The target is a bacterial endonuclease, an enzyme that cuts within nucleic acid strands, and the sequence shown may be one domain of it.

Target sequence: MHRKLSSNEIEAANRGEVSALLIRLGYQIYRPEADVDGVDLVLRQPSGDLVSVQLKSRLTVNWKLYGGRGIWMLFPGSPWDADEVRRWYLMPHDLLFQVMEKRHGHAPKWDGSWSVAKPAKDLLGFLEKTELRALR

The site spans helices, strands and loops. It combines hydrophobic residues, including Trp63, Trp72, Met91, Pro92, Leu95 and Phe126, with polar ones such as Gln45, Asp94 and Gln98. The starting design is a 72-residue minibinder that meets this surface with two helices.

Starting sequence: MHFSSEDEDRFEFFAEELQQAFKEALKKFKSGKDPEEIKKKLISIERLLAQLMGSEQAKSYLEELLKAIKKQ

Here is the predicted structure of the unmutated complex.
């Protein structure tokens, strides 16, 4: 019997999946005692630097919520239910925002935010260097 | 060796995108639109460069970029 997962269960699965990948790559993961200002994780990078991270289930930018704060975005390249091994991307929000503003910022509905569950292949190819990869 | 090569690739990607973002922010600043938004973008660019190359080097990089843009 195969039951449908709730949104909370999917969020927990996403966090578990990406946490395992981050640990294999040499990151240390710290969880805030309180969920303040949209920071889901604090990561110590292999270099030793600490970064504040917003974990999303999809590629997301939002200037009002995350702009100018030094927050990094952590997101998958395909939806939870995709029939493929998911790739994960980690990059500064404001840099990702610059990319998305150039692609979508002239649209009449642009309000400084954009989100997509399955980014176009050319976009993921452009962002390839931000992908979290295990050693070959 | 593998992490060093990936770090260099990531740095080059971020540096190229930050250079473009700086040029675009200056263009908007010269137009006079929304100075508070432009200030936030410029602060973010400096912060990101400092994370990538160190504060002293980030300031020098931005000064050289500004000189190059003004000569255009």
């Amino acid at each position: 019997m195969h039951r449908k997962l709730s949104s909370n269960e999917i969020e927990a699965a996403n966090r578990g999946e990406v946490s395992a990948l981050l640990i294999r790559l040499g990151y240390q993961i710290y969880r805030p005692e309180a969920d303040v200002d949209g920071v889901d994780l604090v990561l110590r990078q292999p270099s030793g630097d600490l970064v504040s991270v917003q974990l999303k289930s999809r590629l997301t930018v939002n200037w009002k919520l995350y702009g100018g704060r030094g927050i990094w975005m952590l997101f998958p390249g395909s939806p939870w239910d995709a029939d493929e091994v998911r790739r994960w991307y980690l990059m500064p929000h404001d840099l990702l925002f610059q990319v998305m503003e150039k692609r979508h910022g002239h649209a009449p509905k642009w309000d400084g935010s954009w989100s997509v569950a399955k980014p176009a292949k050319d976009l993921l190819g452009f962002l390839e260097k931000t992908e979290l990869r295990a050693l070959r | 060796m593998h992490f060093s090569s990936e770090d260099e690739d990531r740095f080059e990607f971020f540096a190229e995108e930050l250079q473009q973002a700086f040029k675009e922010a200056l263009k908007k600043f010269k137009s006079g639109k929304d100075p508070e938004e432009i200030k936030k973008k410029l602060i973010s660019i400096e912060r990101l460069l400092a994370q990538l190359m160190g504060s002293e080097q980030a300031k020098s990089y931005l000064e050289e970029l500004l000189k190059a843009i003004k000569k255009q």

Every structure and binding effect described here is predicted by computation, not measured. Each variant is made from the template, the best design so far, and all edits are to the binder.

## Variant 1

Problem: Binder Phe13 rests against target Phe126, Lys129 and Thr130, and Ala21 against Gln98. Binder Lys41 touches Trp63 and forms a salt bridge with Glu101. What do F13L, A21S and K41Y do?

Solution: Predicted affinity falls. No reliable pose emerges, so contacts cannot show which edit is responsible.

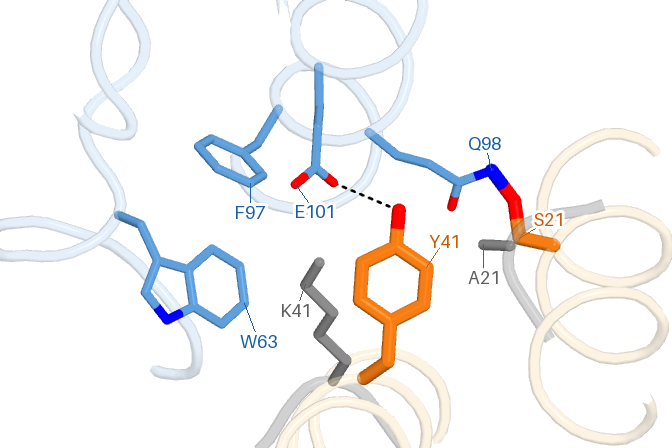
K41Y and A21S near target Trp63, Phe97, Gln98 and Glu101, with old side chains gray, new ones orange and target residues blue. Throughout, dashed lines are the polar contacts of just the one model drawn; the text follows the consensus of the predictions, so the two can differ.

## Variant 2

Problem: Binder Phe3, in a loop, has no consistent partner, and Lys40 in helix 2 grazes target Trp63. How do F3L and K40M fare?

Solution: The predicted effect is neutral, and the template stays. Leu3 reaches target Pro46 and Ser47, while Met40 makes no lasting contact. Gains and losses elsewhere may cancel.

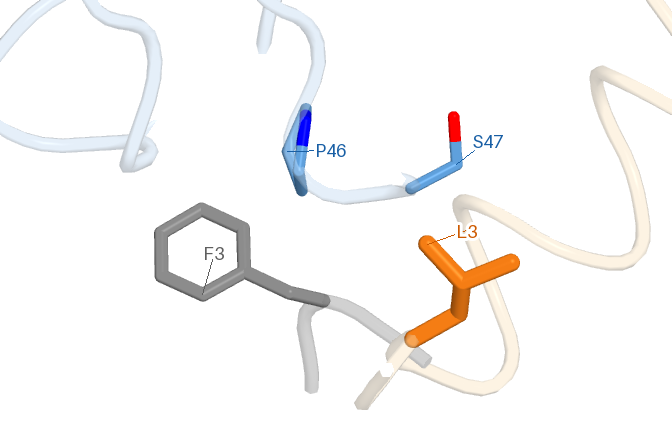
F3L beside target Pro46 and Ser47, with the old binder overlaid on the new pose.

## Variant 3

Problem: Binder Phe13 lies on the target's Phe126 patch, Lys41 meets Trp63 and Glu101, and Leu48 covers Pro92. What follows from F13I, K41Y and L48F?

Solution: The variant underperforms in silico and cannot be placed with confidence. It shares K41Y and the loss of Phe13 with Variant 1, but neither variant isolates a cause.

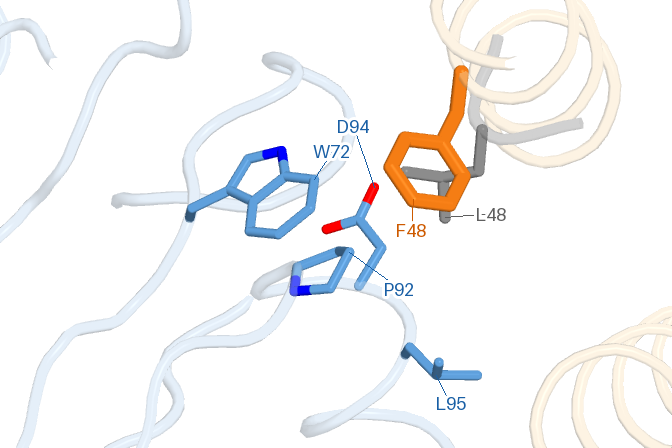
L48F overlaid on the template's pose, near target Trp72, Pro92, Asp94 and Leu95.

## Variant 4

Problem: In binder helix 1, Asp9 touches target Lys129, Ala21 touches Gln98, and Phe14 nestles among Met91, Pro92, Leu95 and Thr130. What happens with D9E, F14N and A21I?

Solution: The predicted effect is negative, with no dependable pose. Small, polar asparagine plausibly suits this hydrophobic patch poorly, though the other edits may contribute.

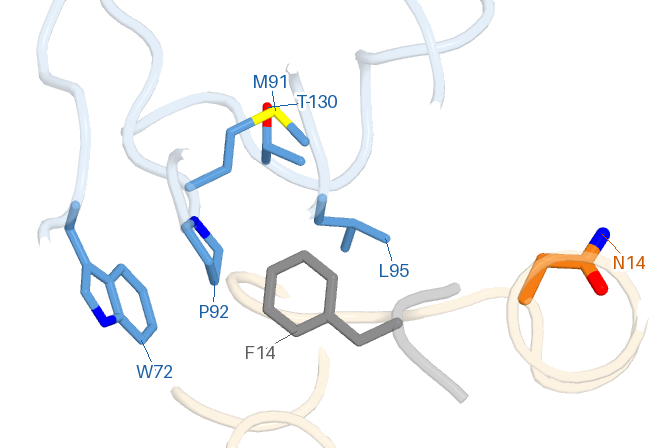
F14N overlaid on the template's pose, among target Trp72, Met91, Pro92, Leu95 and Thr130.

## Variant 5

Problem: Binder Gln20 brushes target Gln98, and Glu24, a turn further along helix 1, has no regular partner. Do Q20T and E24S matter?

Solution: Predicted affinity holds level, so neither is kept. Thr20 only skims target Gln98 and Lys102, and Ser24 stays free, suggesting that these positions contribute little here.

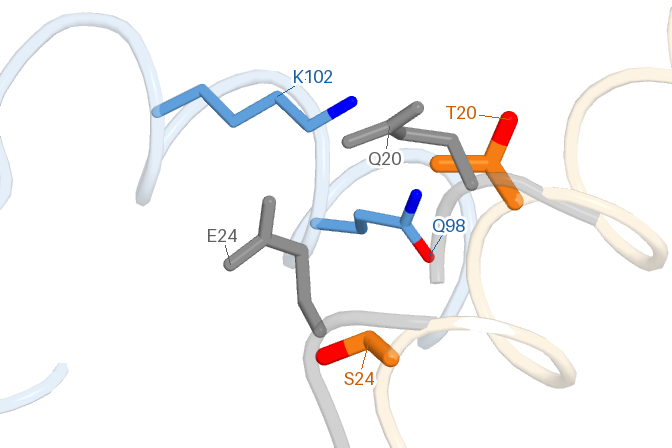
Q20T and E24S near target Gln98 and Lys102.

## Variant 6

Problem: Binder Asp9 leans on target Lys129, and Gln20 just reaches Gln98. What comes of D9I and Q20K?

Solution: The variant roughly matches the template in silico and is set aside. Neither new side chain engages the target. Hydrogen bonds appear elsewhere and binder Ala21 leaves target Gln98, with no evident net benefit.

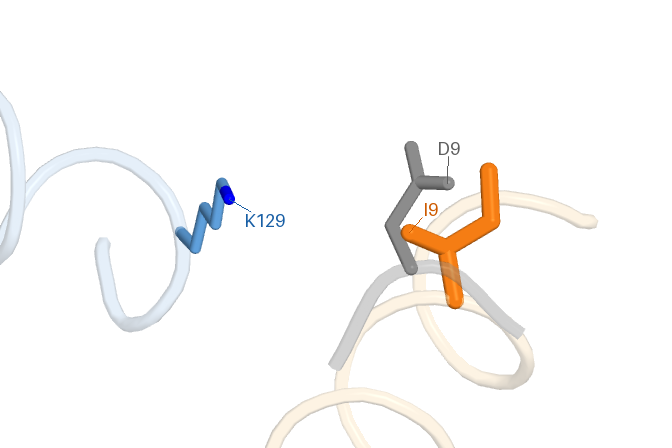
D9I beside target Lys129.

## Variant 7

Problem: Midway along helix 1, binder Glu17 contacts target Leu95 and Phe126, and Leu18 also meets Leu95. What is the effect of E17K and L18F?

Solution: Predicted affinity falls, and the pose becomes uncertain. Either the reversed charge or the bulkier ring could disturb the fit around target Leu95.

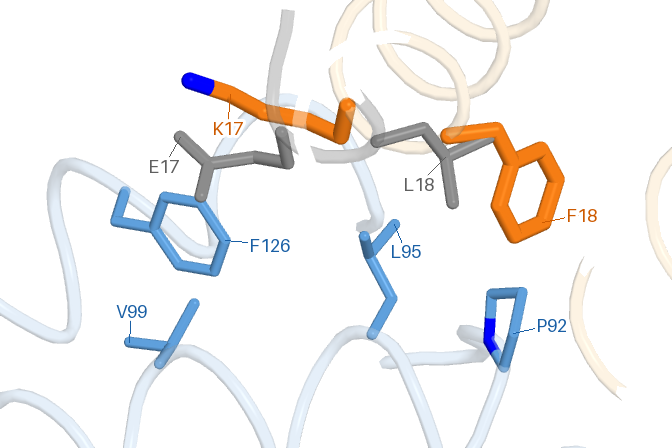
E17K and L18F near target Pro92, Leu95, Val99 and Phe126.

## Variant 8

Problem: Binder Glu6 grazes target Arg133, while Leu18 sits against Leu95. How do E6Q and L18A fare?

Solution: Predicted affinity rises sharply, and this becomes the template. Gln6 still only grazes Arg133, and Ala18 scarcely reaches Leu95. Elsewhere, binder Asp7 and Phe11 gain contacts with target Pro46 and Gln45, and the backbone of binder Ala21 hydrogen-bonds to Gln98. A smaller residue 18 may let helix 1 settle better, consistent with the setback involving phenylalanine there, but neither edit is tested alone.

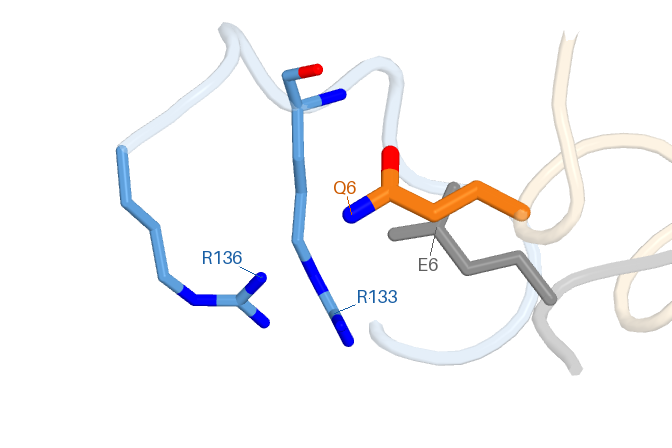
E6Q near target Arg133 and Arg136.

## Variant 9

Problem: Binder Arg10 hydrogen-bonds to target Tyr27 and the Leu90 backbone. Binder Lys41 touches Trp63 and pairs with Glu101. What do R10Q and K41Y bring?

Solution: The predicted effect is positive, and both edits carry forward. The pose shifts: Gln10 hydrogen-bonds to the target backbone at Lys129 and Glu131 and touches Arg133. Tyr41 lies against target Trp63 and Asp94, bonding to the latter's backbone. These contacts may outweigh the lost ones, including the salt bridge. Tyr41 also appears in Variants 1 and 3, so its companions seem to matter.

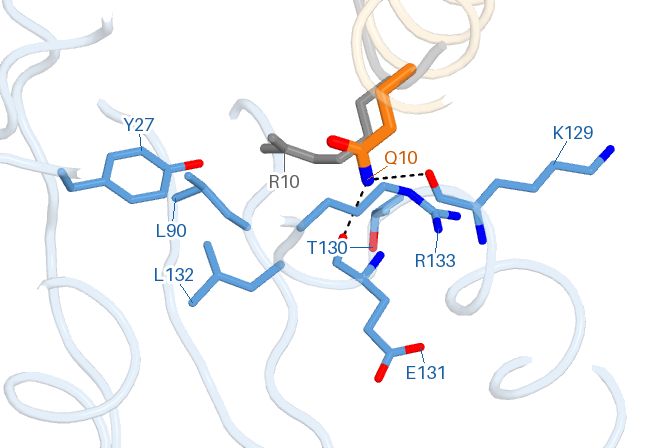
R10Q with target Tyr27, Leu90 and Lys129 through Arg133.

## Variant 10

Problem: In helix 2, binder Glu37 skims target Trp63, and Leu48 covers Pro92 and Leu95. What do E37F and L48M change?

Solution: Predicted affinity is about the same, and the template stands. Phe37 contacts target Trp63 and Phe97, and Met48 keeps leucine's partners. Binder Ser44 loses target Gly68, which might offset the added packing.

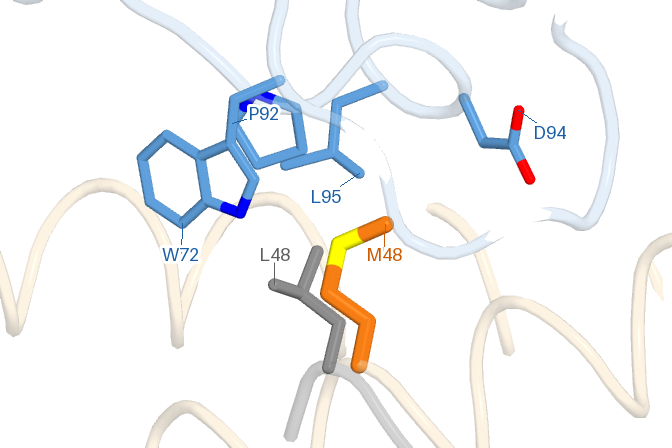
L48M near target Trp72, Pro92, Asp94 and Leu95.

## Variant 11

Problem: Binder Tyr41 engages target Trp63 and Asp94, while Gln51 lightly touches Val51 and Trp72. How do Y41L and Q51I compare?

Solution: This pair underperforms in silico. Leu41 contacts target Trp63, Asp94 and Gln98, and Ile51 merely brushes Asp49. Leucine lacks tyrosine's hydrogen bond to the Asp94 backbone, a plausible cost, though Q51I may share the blame.

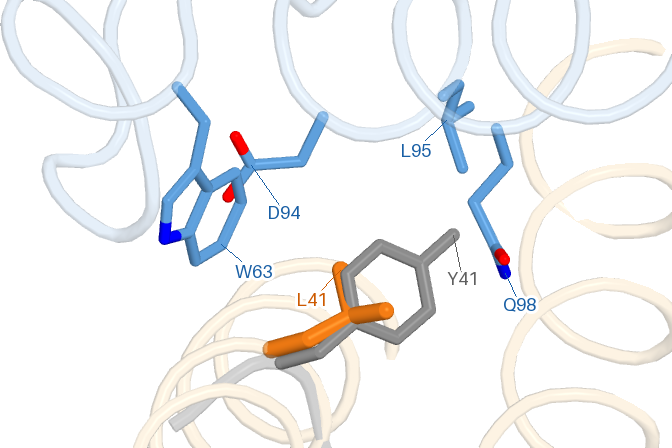
Y41L near target Trp63, Asp94, Leu95 and Gln98.

## Variant 12

Problem: Binder loop residue Ser4 grazes target Arg136, Phe13 meets Phe126 and Lys129, and Phe14 sits among Trp72, Met91, Pro92 and Thr130. What follows from S4D, F13I and F14A?

Solution: Predicted affinity falls steeply, leaving no trustworthy pose. Removing both rings probably strips away central hydrophobic packing, in line with the earlier variants that replace either one.

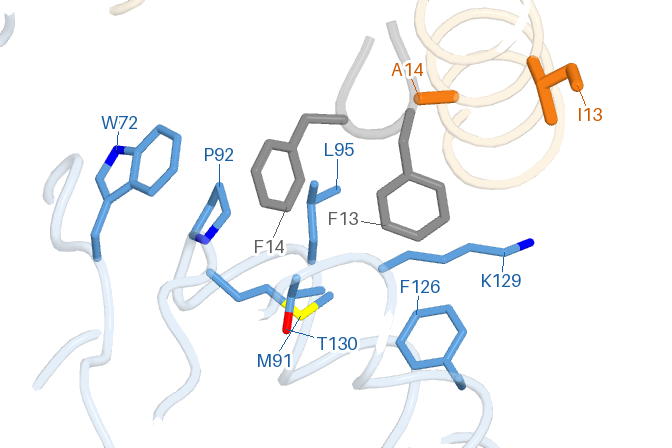
F14A and F13I overlaid on the template's pose, near target Trp72, Met91, Pro92 and Phe126.

## Variant 13

Problem: Binder Asp7 touches target Leu135, Gln10 bonds to the Lys129 and Glu131 backbone and touches Arg133, and Lys40 skims Trp63. What do D7Q, Q10H and K40A do?

Solution: The variant outperforms the template in silico and replaces it. Gln7 hydrogen-bonds to target Gln45 and the Ser47 backbone while resting on Pro46. His10 contacts target Thr130 and keeps the Glu131 bond, and Ala40 stays clear. The new polar contacts may anchor the start of helix 1, although the edits are not separated.

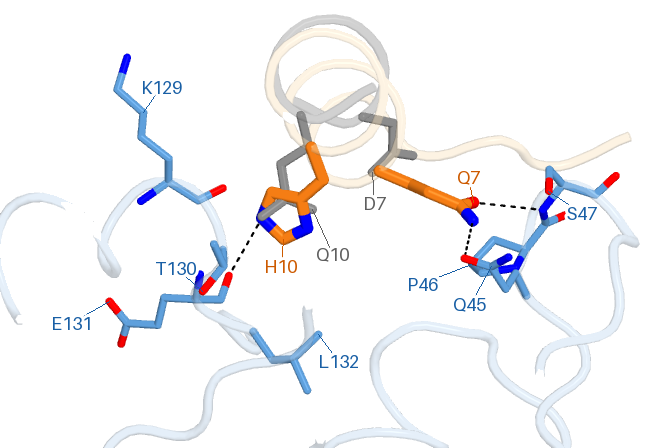
Q10H and D7Q with target Gln45 through Ser47 and Lys129 through Leu132.

## Variant 14

Problem: Binder Phe3 now touches target Ser47, and Phe14 contacts Trp72, Met91, Pro92, Leu95 and Thr130. What comes of F3H and F14Y?

Solution: The predicted effect is neutral, and neither edit is adopted. His3 meets target Pro46, while Tyr14 trades the Leu95 contact for a hydrogen bond to the Leu90 backbone. Keeping the ring probably preserves the packing that matters.

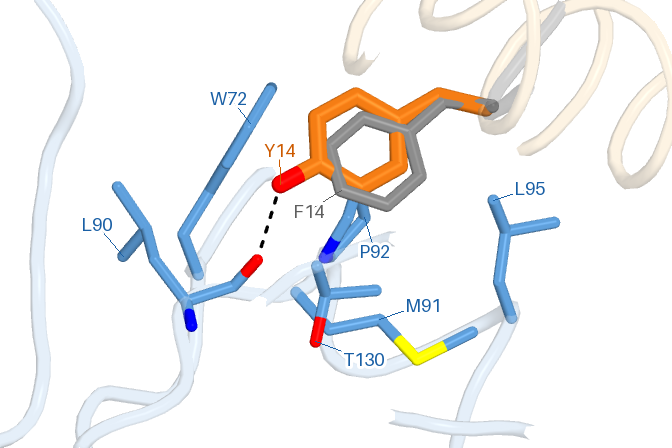
F14Y among target Trp72, Leu90, Met91, Pro92, Leu95 and Thr130.

## Variant 15

Problem: Binder Lys28 just reaches target Glu101, while Ser44 in helix 2 sits against Gly68 and hydrogen-bonds to Asp94. How do K28R and S44H fare?

Solution: The predicted effect is strongly negative, and no reliable pose is found. Histidine may be too large for serine's niche, though K28R cannot be ruled out.

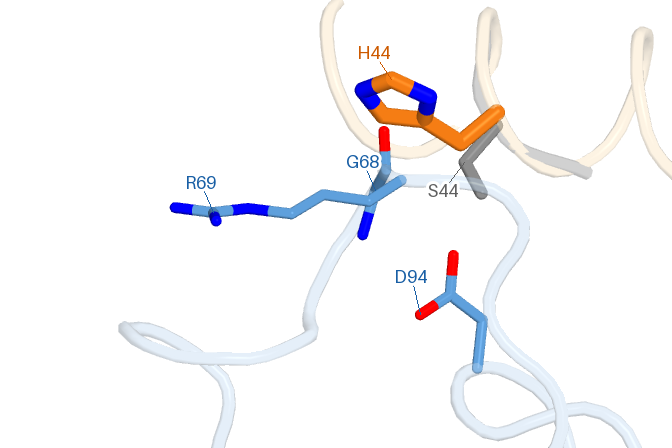
S44H near target Gly68, Arg69 and Asp94.

## Variant 16

Problem: Binder Phe3 touches target Ser47, and Gln7 engages Gln45, Pro46 and Ser47. What happens with F3A and Q7E?

Solution: Predicted affinity hardly moves, so the template remains. Ala3 contacts target Leu25 and Pro46. Glu7 gains a hydrogen bond to the Ser47 side chain but loses the one to Gln45 and approaches negatively charged target Asp49, so the effects may balance.

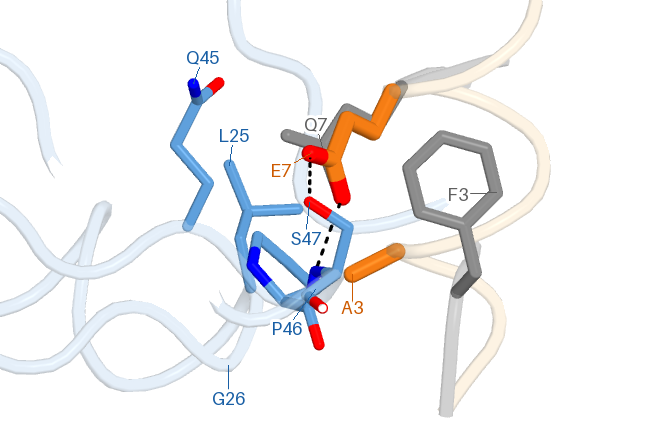
Q7E and F3A near target Leu25, Gly26, Gln45, Pro46 and Ser47.

## The final design

Variant 13 is the best overall, with predicted affinity far above that of the starting design. Relative to the start, it carries E6Q, D7Q, R10H, L18A, K40A and K41Y.

Final sequence: MHFSSQQEDHFEFFAEEAQQAFKEALKKFKSGKDPEEIKAYLISIERLLAQLMGSEQAKSYLEELLKAIKKQ

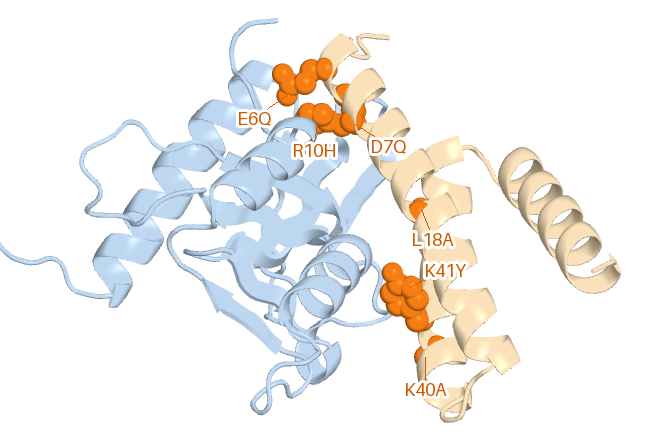
The final complex, with the target pale blue, the binder pale orange and side chains that differ from the start as orange spheres.

## What this target wants

The predictions favor a hydrophobic center: aromatic rings at binder positions 13 and 14, facing target Phe126 and the Trp72, Met91 and Pro92 patch, and leucine or methionine at 48. Beside target Leu95, they favor keeping binder Glu17 with a small residue at 18.

Around that center, they favor hydrogen bonds: binder Gln7 to target Gln45 and Ser47, His10 to the Glu131 backbone, and both Tyr41 and a compact Ser44 to Asp94. Binder positions 3, 20 and 40 appear tolerant.

Because edits always come in groups, these preferences are inferences. On that evidence, the changes to avoid are removing the binder's central rings, adding bulk at 18 or 44, and reversing the charge at 17.